The starting design was a 63-residue minibinder directed at zinc-binding protein A33-like from Clupeoidei.

Target sequence: MEITKYAVDVTLDPDTAHKDLILSADGKQVRDSDSPQNRPDNPKRFDRVVNVPGKQGFTSGRFYYEVEVSRKTAWTLGVARESINRKRPRVLSPVNGYWTIWLRNGDEYKAIAGPSVVLSLREKPERVGVFVDYDAGLVSFYDADRWNLIYSFRGVSFKEKIYPFFSPGLHDGGKNSSPLIIMTQITCPK

Starting binder sequence: QYSDDEYEYPIAILQRKNGNNADDIVEYLRDNGAADYARMLLKRKGVSEELKAALRAYLEEEQ

A model of the two together, with the target as the first chain:
């Protein structure tokens, strides 16, 4: 696919991650835990919801990344603007600076568009691709195995830096303990 | 403006991660103008008395 040529190296940001999130040493995996990690206080740390952004933000151009979501019953993926409120919970919708889709309860897929849009996926995706065209105001989500479009936010007026955005969701007594995994090798399939 | 399910997942997270969840949940609902959802939540089975009290206080503010 042409969009995979815009692949970027996304690394999760331990400096702003919620303290209950366990991040792998390479910054590519994240899961929820019941044990707060020993991380310094930070004005930009998420304090209430188990969220973490990528380290690198973008102010122009096109970028793409893929996330493995295998065996998960819940997650949220997308992008968020730099100025989002990290200290209070917010609906993860465009008016609050988020462009996201989510999975809940193992099978409920939605785009959080304010109001949410039910996404009728034929098969449970194992890899989700996120493509952003900052200049065109586009955020698109793909099933990266079957190369089907899941959803697009269009006509967005980006006015500040945006970051890849992740929530692995609560571990739910272990039912949702599989991590989100950021893919490091993305090849154009043909 | 927002659907009921847009509140449900963040509320579930807040209930699990904070020792004083009631204030955080009410702030979430207040910030989103979600008085109708608060009324529905008061009727839900399994809601703590602390959360019920905070929801009632929020709803009085909205009167």
């Amino acid at each position: 696919m042409e969009i995979t040529k815009y692949a970027v190296d996304v690394t999760l940001d331990p400096d702003t991650a919620h303290k209950d999130l366990i991040l792998s040493a390479d910054g590519k995996q994240v899961r929820d835990s019941d044990s707060p990690q020993n991380r310094p206080d930070n004005p930009k740390r998420f304090d209430r919801v188990v969220n973490v952004p990528g380290k690198q933000g973008f102010t122009s151009g096109r970028f793409y990344y893929e996330v493995e979501v295998s065996r998960k019953t819940a997650w949220t993926l997308g992008v968020a603007r730099e100025s989002i409120n990290r200290k209070r919970p917010r609906v993860l919708s465009p008016v609050n600076g988020y462009w996201t889709i989510w999975l809940r309860n193992g099978d409920e897929y939605k785009a959080i568009a304010g109001p949410s849009v039910v996404l009728s996926l034929r098969e449970k995706p194992e890899r989700v691709g996120v493509f952003v065209d900052y200049d065109a105001g586009l955020v698109s989500f793909y099933d990266a195995d079957r190369w089907n479009l899941i959803y697009s936010f269009r006509g967005v007026s980006f006015k500040e830096k945006i970051y890849p955005f992740f929530s692995p969701g609560l571990h739910d007594g272990g039912k949702n303990s599989s991590p989100l995994i950021i893919m490091t090798q993305i090849t154009c399939p043909k | 403006q927002y659907s009921d399910d847009e509140y449900e997942y963040p509320i579930a997270i807040l209930q699990r991660k904070n020792g004083n969840n009631a204030d955080d949940i009410v702030e979430y609902l207040r910030d989103n103008g979600a008085a109708d959802y608060a009324r529905m939540l008061l009727k839900r089975k399994g809601v703590s008395e602390e959360l019920k009290a905070a929801l009632r206080a929020y709803l009085e503010e909205e009167q």

All structures and outcomes described here were computed, and none had experimental support.

The binder rested on a largely loop-built surface, using its N-terminal loop and two helices. Its loop lay by target Lys110 and Ser116. Its first helix met hydrophobic target residues Val49 and Leu170 and acidic Asp20 and Asp32, while its second faced target Arg48 and the loop from Arg88 to Val91.

## Round 1: Ile13Met

Ile13, in the binder's first helix, rested against target Val49 and Leu170. Following Ile13Met, predicted binding was reduced relative to the starting design. The variant could not be placed reliably, but compact, branched isoleucine may have fitted this hydrophobic patch better than flexible methionine.

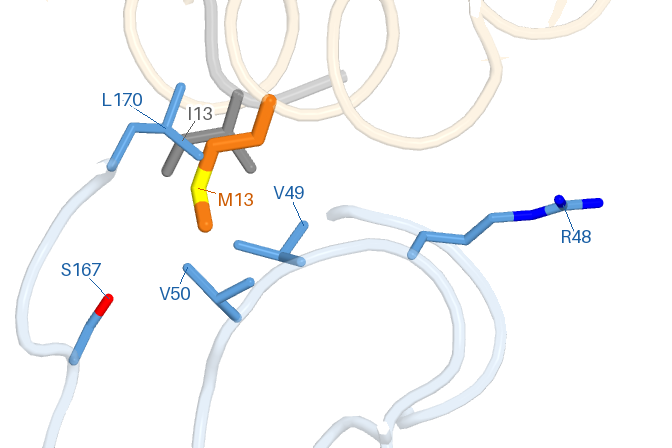
Ile13Met, with the old side chain in gray, the new in orange, and target residues including Val49 and Leu170 in blue. Dashes in these pictures mark polar contacts in a single prediction; some don't hold up in repeat predictions, and the text doesn't count them.

## Round 2: Asn18Met

Asn18, in a binder loop, only grazed target Asp47 and Arg48. When evaluated, Asn18Met was predicted to bind far more weakly than the running best. No dependable bound arrangement emerged, and asparagine's faint contacts did not explain so large a loss.

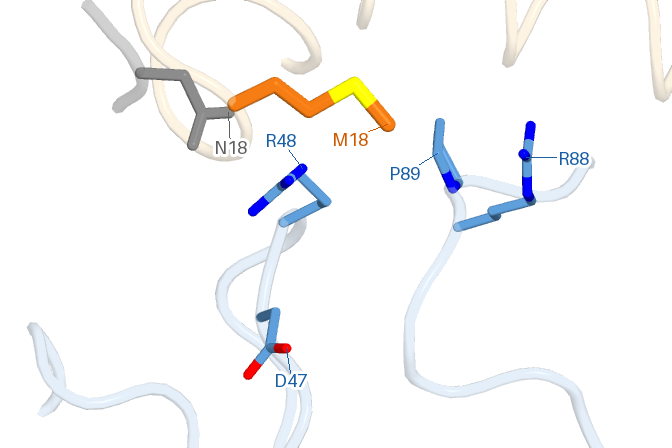
Asn18Met overlaid on the earlier pose, near target Asp47 and Arg48.

## Round 3: Glu6Asp

Binder loop residue Glu6 touched target Val91, Ile112, Pro115 and Ser116, hydrogen-bonding to the Ser116 backbone. The bottom line on Glu6Asp was poorer predicted binding. The variant's placement was uncertain. Aspartate kept the charge but was one carbon shorter, suggesting that reach mattered.

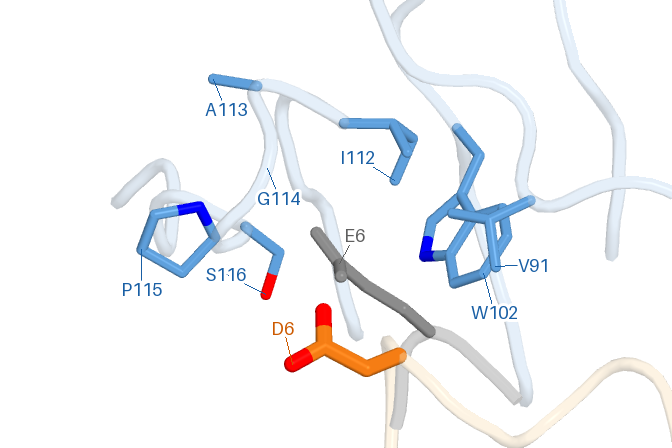
Glu6Asp overlaid on the earlier pose, near target Ile112, Pro115 and Ser116.

## Round 4: Gln1Arg and Arg16His

The binder's terminal Gln1 brushed target Gly114 and Pro115, while its first-helix Arg16 lay against target Leu170. Together, Gln1Arg and Arg16His rendered the binder far less potent in predicted binding. No trustworthy complex resulted, and neither mutation could be blamed alone. The starting design remained the running best.

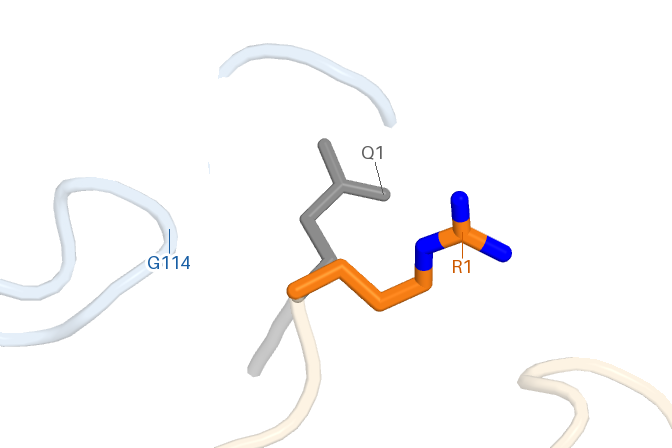
Gln1Arg overlaid on the earlier pose, near target Gly114.

## Round 5: Arg16Lys

This mutation changed only binder Arg16, the neighbor of target Leu170. From what the model said, Arg16Lys likely enhanced binding, and it was carried forward.

Lysine retained that contact. Elsewhere, binder Tyr2 gained packing against target Ser93 and a hydrogen bond to target Asn96, and binder Ser3 bonded to the target's Ser116 backbone. A slimmer positive side chain may have let the binder settle more favorably.

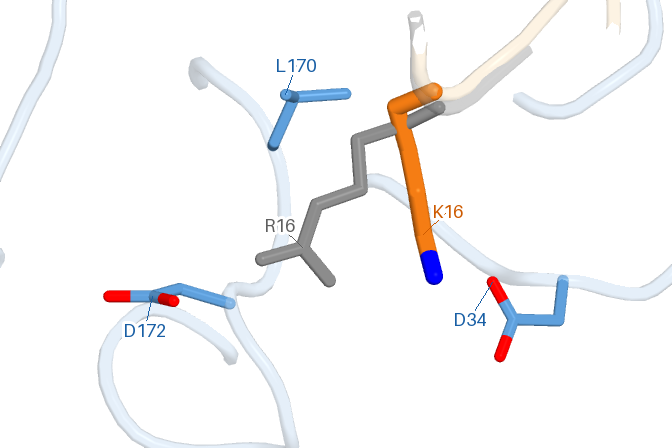
Arg16Lys beside target Asp34, Leu170 and Asp172.

## Round 6: Glu6Met

In the running best, binder Glu6 hydrogen-bonded to the target backbone at Ala113, Gly114 and Ser116. Following Glu6Met, computed binding was reduced.

Methionine touched target Val91, Trp102, Ile112 and Ser116, but glutamate's hydrogen bonds vanished, as did those just gained by binder Tyr2 and Ser3. Taken with Glu6Asp, this suggested that the position needed both length and a polar tip.

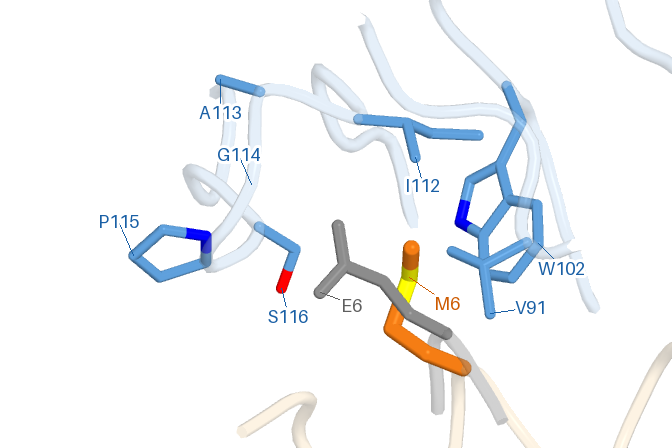
Glu6Met beside target Val91, Trp102, Ile112 and Ser116.

## Round 7: Asp24Phe

Asp24, in the binder's second helix, formed a salt bridge with target Arg48. On evaluation, Asp24Phe was predicted to bind more strongly than the running best, and it was kept alongside Arg16Lys.

Phenylalanine lay against target Arg48, while binder Asn18 gained a hydrogen bond to that residue's backbone. Binder Leu14 exchanged contact with target Pro89 for Val49. Arginine's flat head and hydrocarbon stem make good partners for an aromatic ring, and such packing plausibly outweighed the lost charge pair.

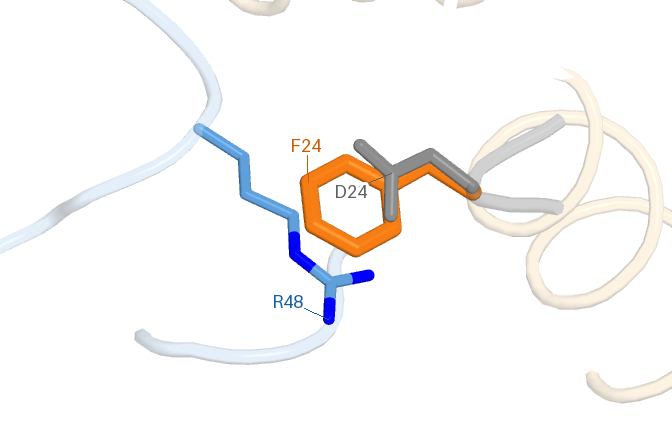
Asp24Phe beside target Arg48.

## Round 8: Tyr28Ile

Tyr28, also in the binder's second helix, spanned target Pro89, Arg90 and Val91. The verdict on Tyr28Ile was much poorer predicted binding.

Isoleucine reached only target Pro89, and binder Asn18 lost its new hydrogen bond. The broad ring was probably needed to cover this target loop and steady neighboring contacts.

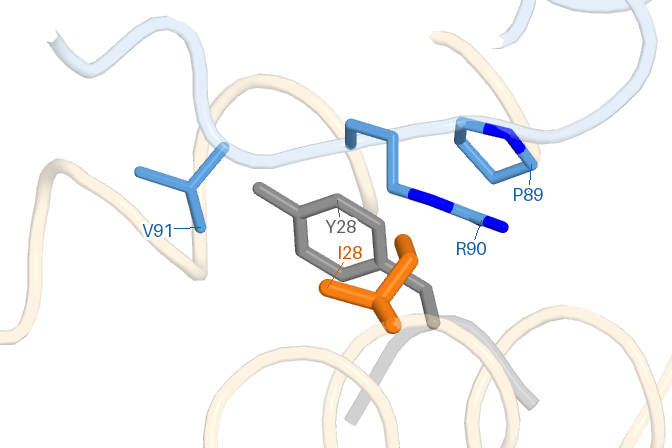
Tyr28Ile beside target Pro89, Arg90 and Val91.

## Round 9: Lys17Leu

Lys17, in the binder's first helix, formed salt bridges with target Asp20 and Asp32. It also bonded to the target's Ser33 backbone and touched its Val50 and Leu170. Lys17Leu left the binder far less potent in modelled binding.

No reliable pose was found. Leucine could supply neither charge nor a side-chain hydrogen bond, likely leaving this acidic site without a partner.

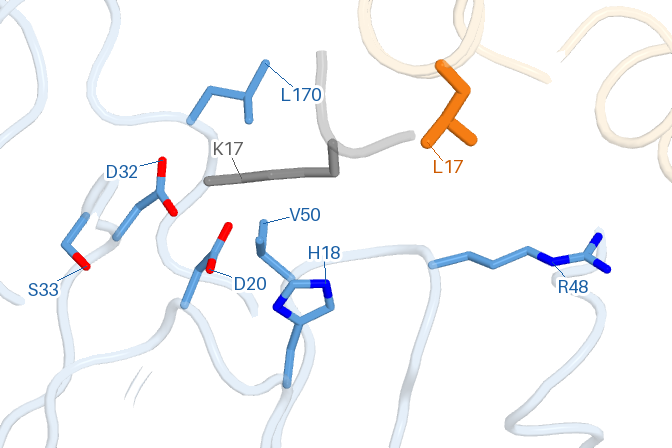
Lys17Leu overlaid on the earlier pose, near target Asp20, Asp32 and Ser33.

## Round 10: Ser3Tyr and Asn32Asp

Binder loop residue Ser3 hydrogen-bonded to target Ser116. Asn32, in the binder's second helix, touched target Arg90 and Val91 and bonded to the latter's backbone. According to the model, Ser3Tyr with Asn32Asp likely enhanced binding, and both entered the running best.

The binder shifted. Its Tyr3 backbone bonded to target Asn105, and its Asp32 rested on target Val91. Binder Tyr2 left target Val91 and Ser93 for Asn105, while binder Tyr9 gained a hydrogen bond to the target's Leu170 backbone. This reseating may have produced the gain, which could not be assigned to either mutation alone.

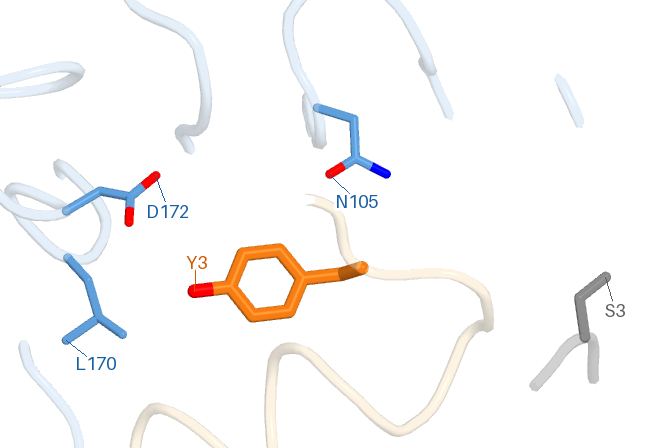
Ser3Tyr near target Asn105, Leu170 and Asp172, with the old binder overlaid on the new pose.

## Round 11: Pro10Met

Pro10, in the binder's first helix, made only glancing contact with target Arg104. Following Pro10Met, predicted binding was reduced. Methionine reached target Val49, so the contacts did not explain the decline. Proline's rigidity may have helped shape the binder locally.

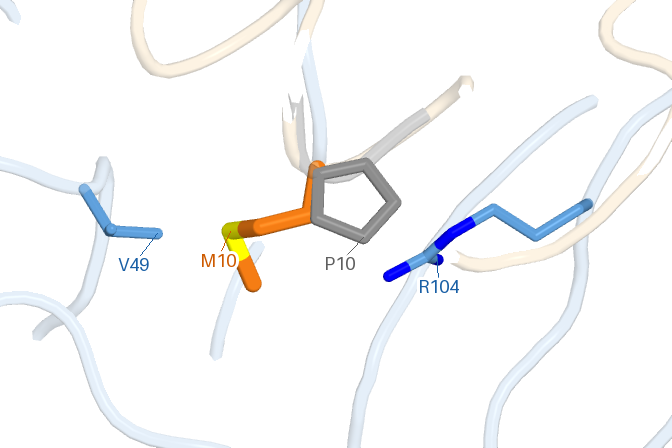
Pro10Met beside target Val49 and Arg104.

## Round 12: Tyr3Ser and Lys16Arg

These mutations restored two starting residues. Binder Tyr3 had bonded through its backbone to target Asn105, while binder Lys16 had touched target Leu170 and by now paired with target Asp34. Once evaluated, the variant was predicted to bind far more weakly than the running best.

The binder moved again. Its Ser3 scarcely reached target Ser116, its Arg16 paired with target Asp172 instead, and its Tyr2 lost target Asn105. New salt bridges elsewhere apparently did not compensate, though the two mutations' effects could not be separated.

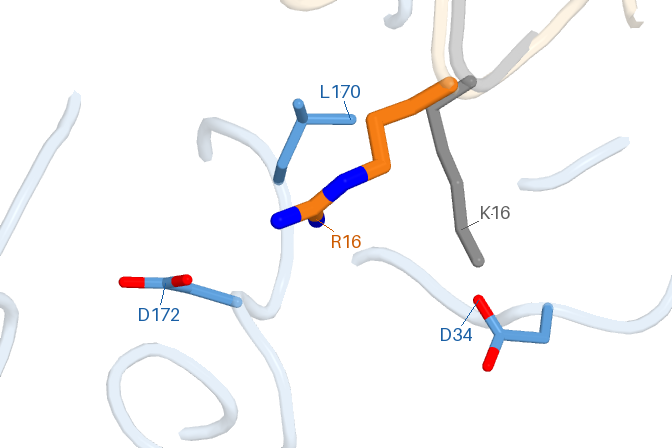
Lys16Arg beside target Asp34, Leu170 and Asp172.

## Round 13: Asp31Tyr

Asp31, in the binder's second helix, touched target Arg90 and Val91 and hydrogen-bonded to target Asn96 and the Val91 backbone. The upshot of Asp31Tyr was poorer computed binding.

Tyrosine kept only the contact with target Arg90. The small carboxylate probably fitted these hydrogen-bond donors in a way that a bulky ring could not.

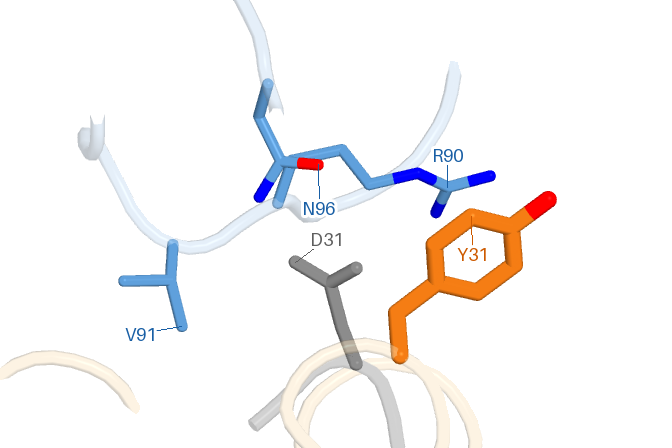
Asp31Tyr beside target Arg90, Val91 and Asn96.

## Round 14: Tyr3Thr

Binder Tyr3, whose backbone bonded to target Asn105, was now changed alone. Tyr3Thr made the binder far less potent in predicted binding.

Threonine only skimmed target Lys110 and Ser116, and the pose changed, returning binder Tyr2 from target Asn105 to Val91 and Ser93. Tyrosine at position 3 thus seemed to favor a seating that serine and threonine did not, although a backbone bond could not explain this side-chain preference.

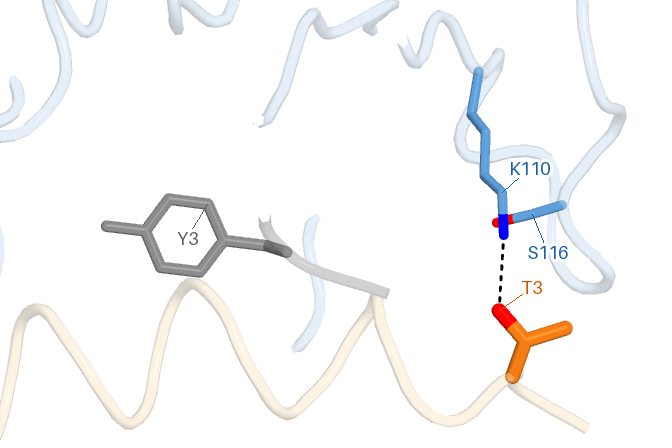
Tyr3Thr near target Lys110 and Ser116, with the old binder overlaid on the new pose.

## Round 15: Glu27Met

Glu27, in the binder's second helix, formed salt bridges with target Arg88 and Arg90 and touched target Pro89. The model indicated that Glu27Met likely diminished binding greatly. The variant had no convincing placement, plausibly because neutral methionine could not pair with the two arginines.

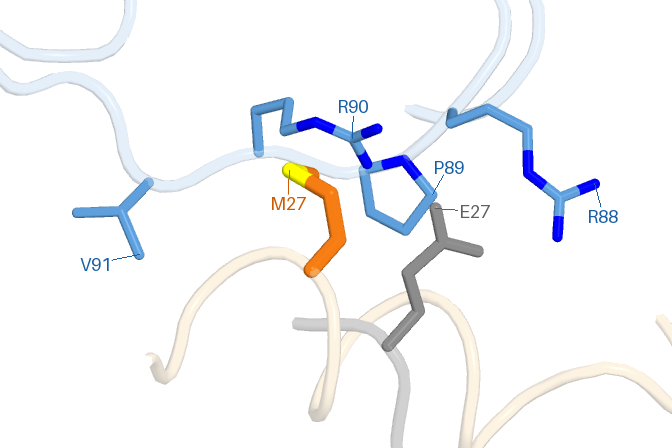
Glu27Met overlaid on the earlier pose, near target Arg88, Pro89 and Arg90.

## What the predictions favored

The overall best design came from round 10 and carried Ser3Tyr, Arg16Lys, Asp24Phe and Asn32Asp. It was predicted to bind far better than the start, with a confidently modelled interface.

Final binder sequence: QYYDDEYEYPIAILQKKNGNNADFIVEYLRDDGAADYARMLLKRKGVSEELKAALRAYLEEEQ

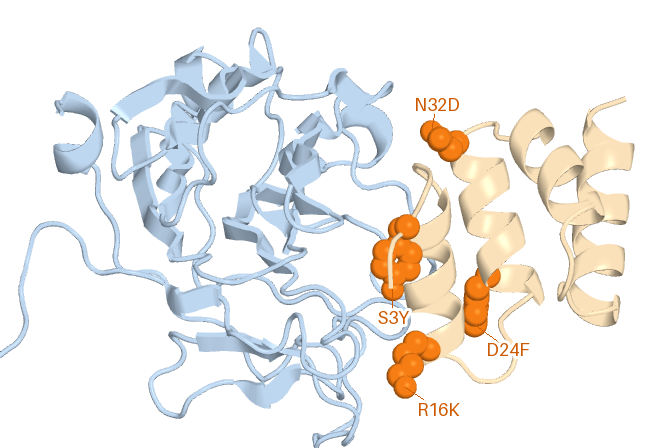
The final complex, with the target pale blue, the binder pale orange, and side chains that differ from the start as orange spheres.

On the binder's first helix, the predictions favored branched, hydrophobic Ile13 against target Val49 and Leu170, lysine over arginine at position 16, and positive Lys17 facing target Asp20 and Asp32. On its second helix, they favored aromatic Phe24 against target Arg48 and Tyr28 across target Pro89 to Val91. Beside these rings, acidic binder residues served well: Glu27 paired with target Arg88 and Arg90, and Asp31 accepted hydrogen bonds. In the binder's N-terminal loop, tyrosine was preferred at position 3 and, in the earlier poses where it was tested, glutamate at position 6.

The predictions disfavored shrinking binder Tyr3, Glu6 or Tyr28, removing the charge at binder positions 17, 27 or 31, and introducing methionine anywhere it was tried. Trading a charge for hydrophobic bulk helped only at binder position 24, where a ring could lie against a target arginine.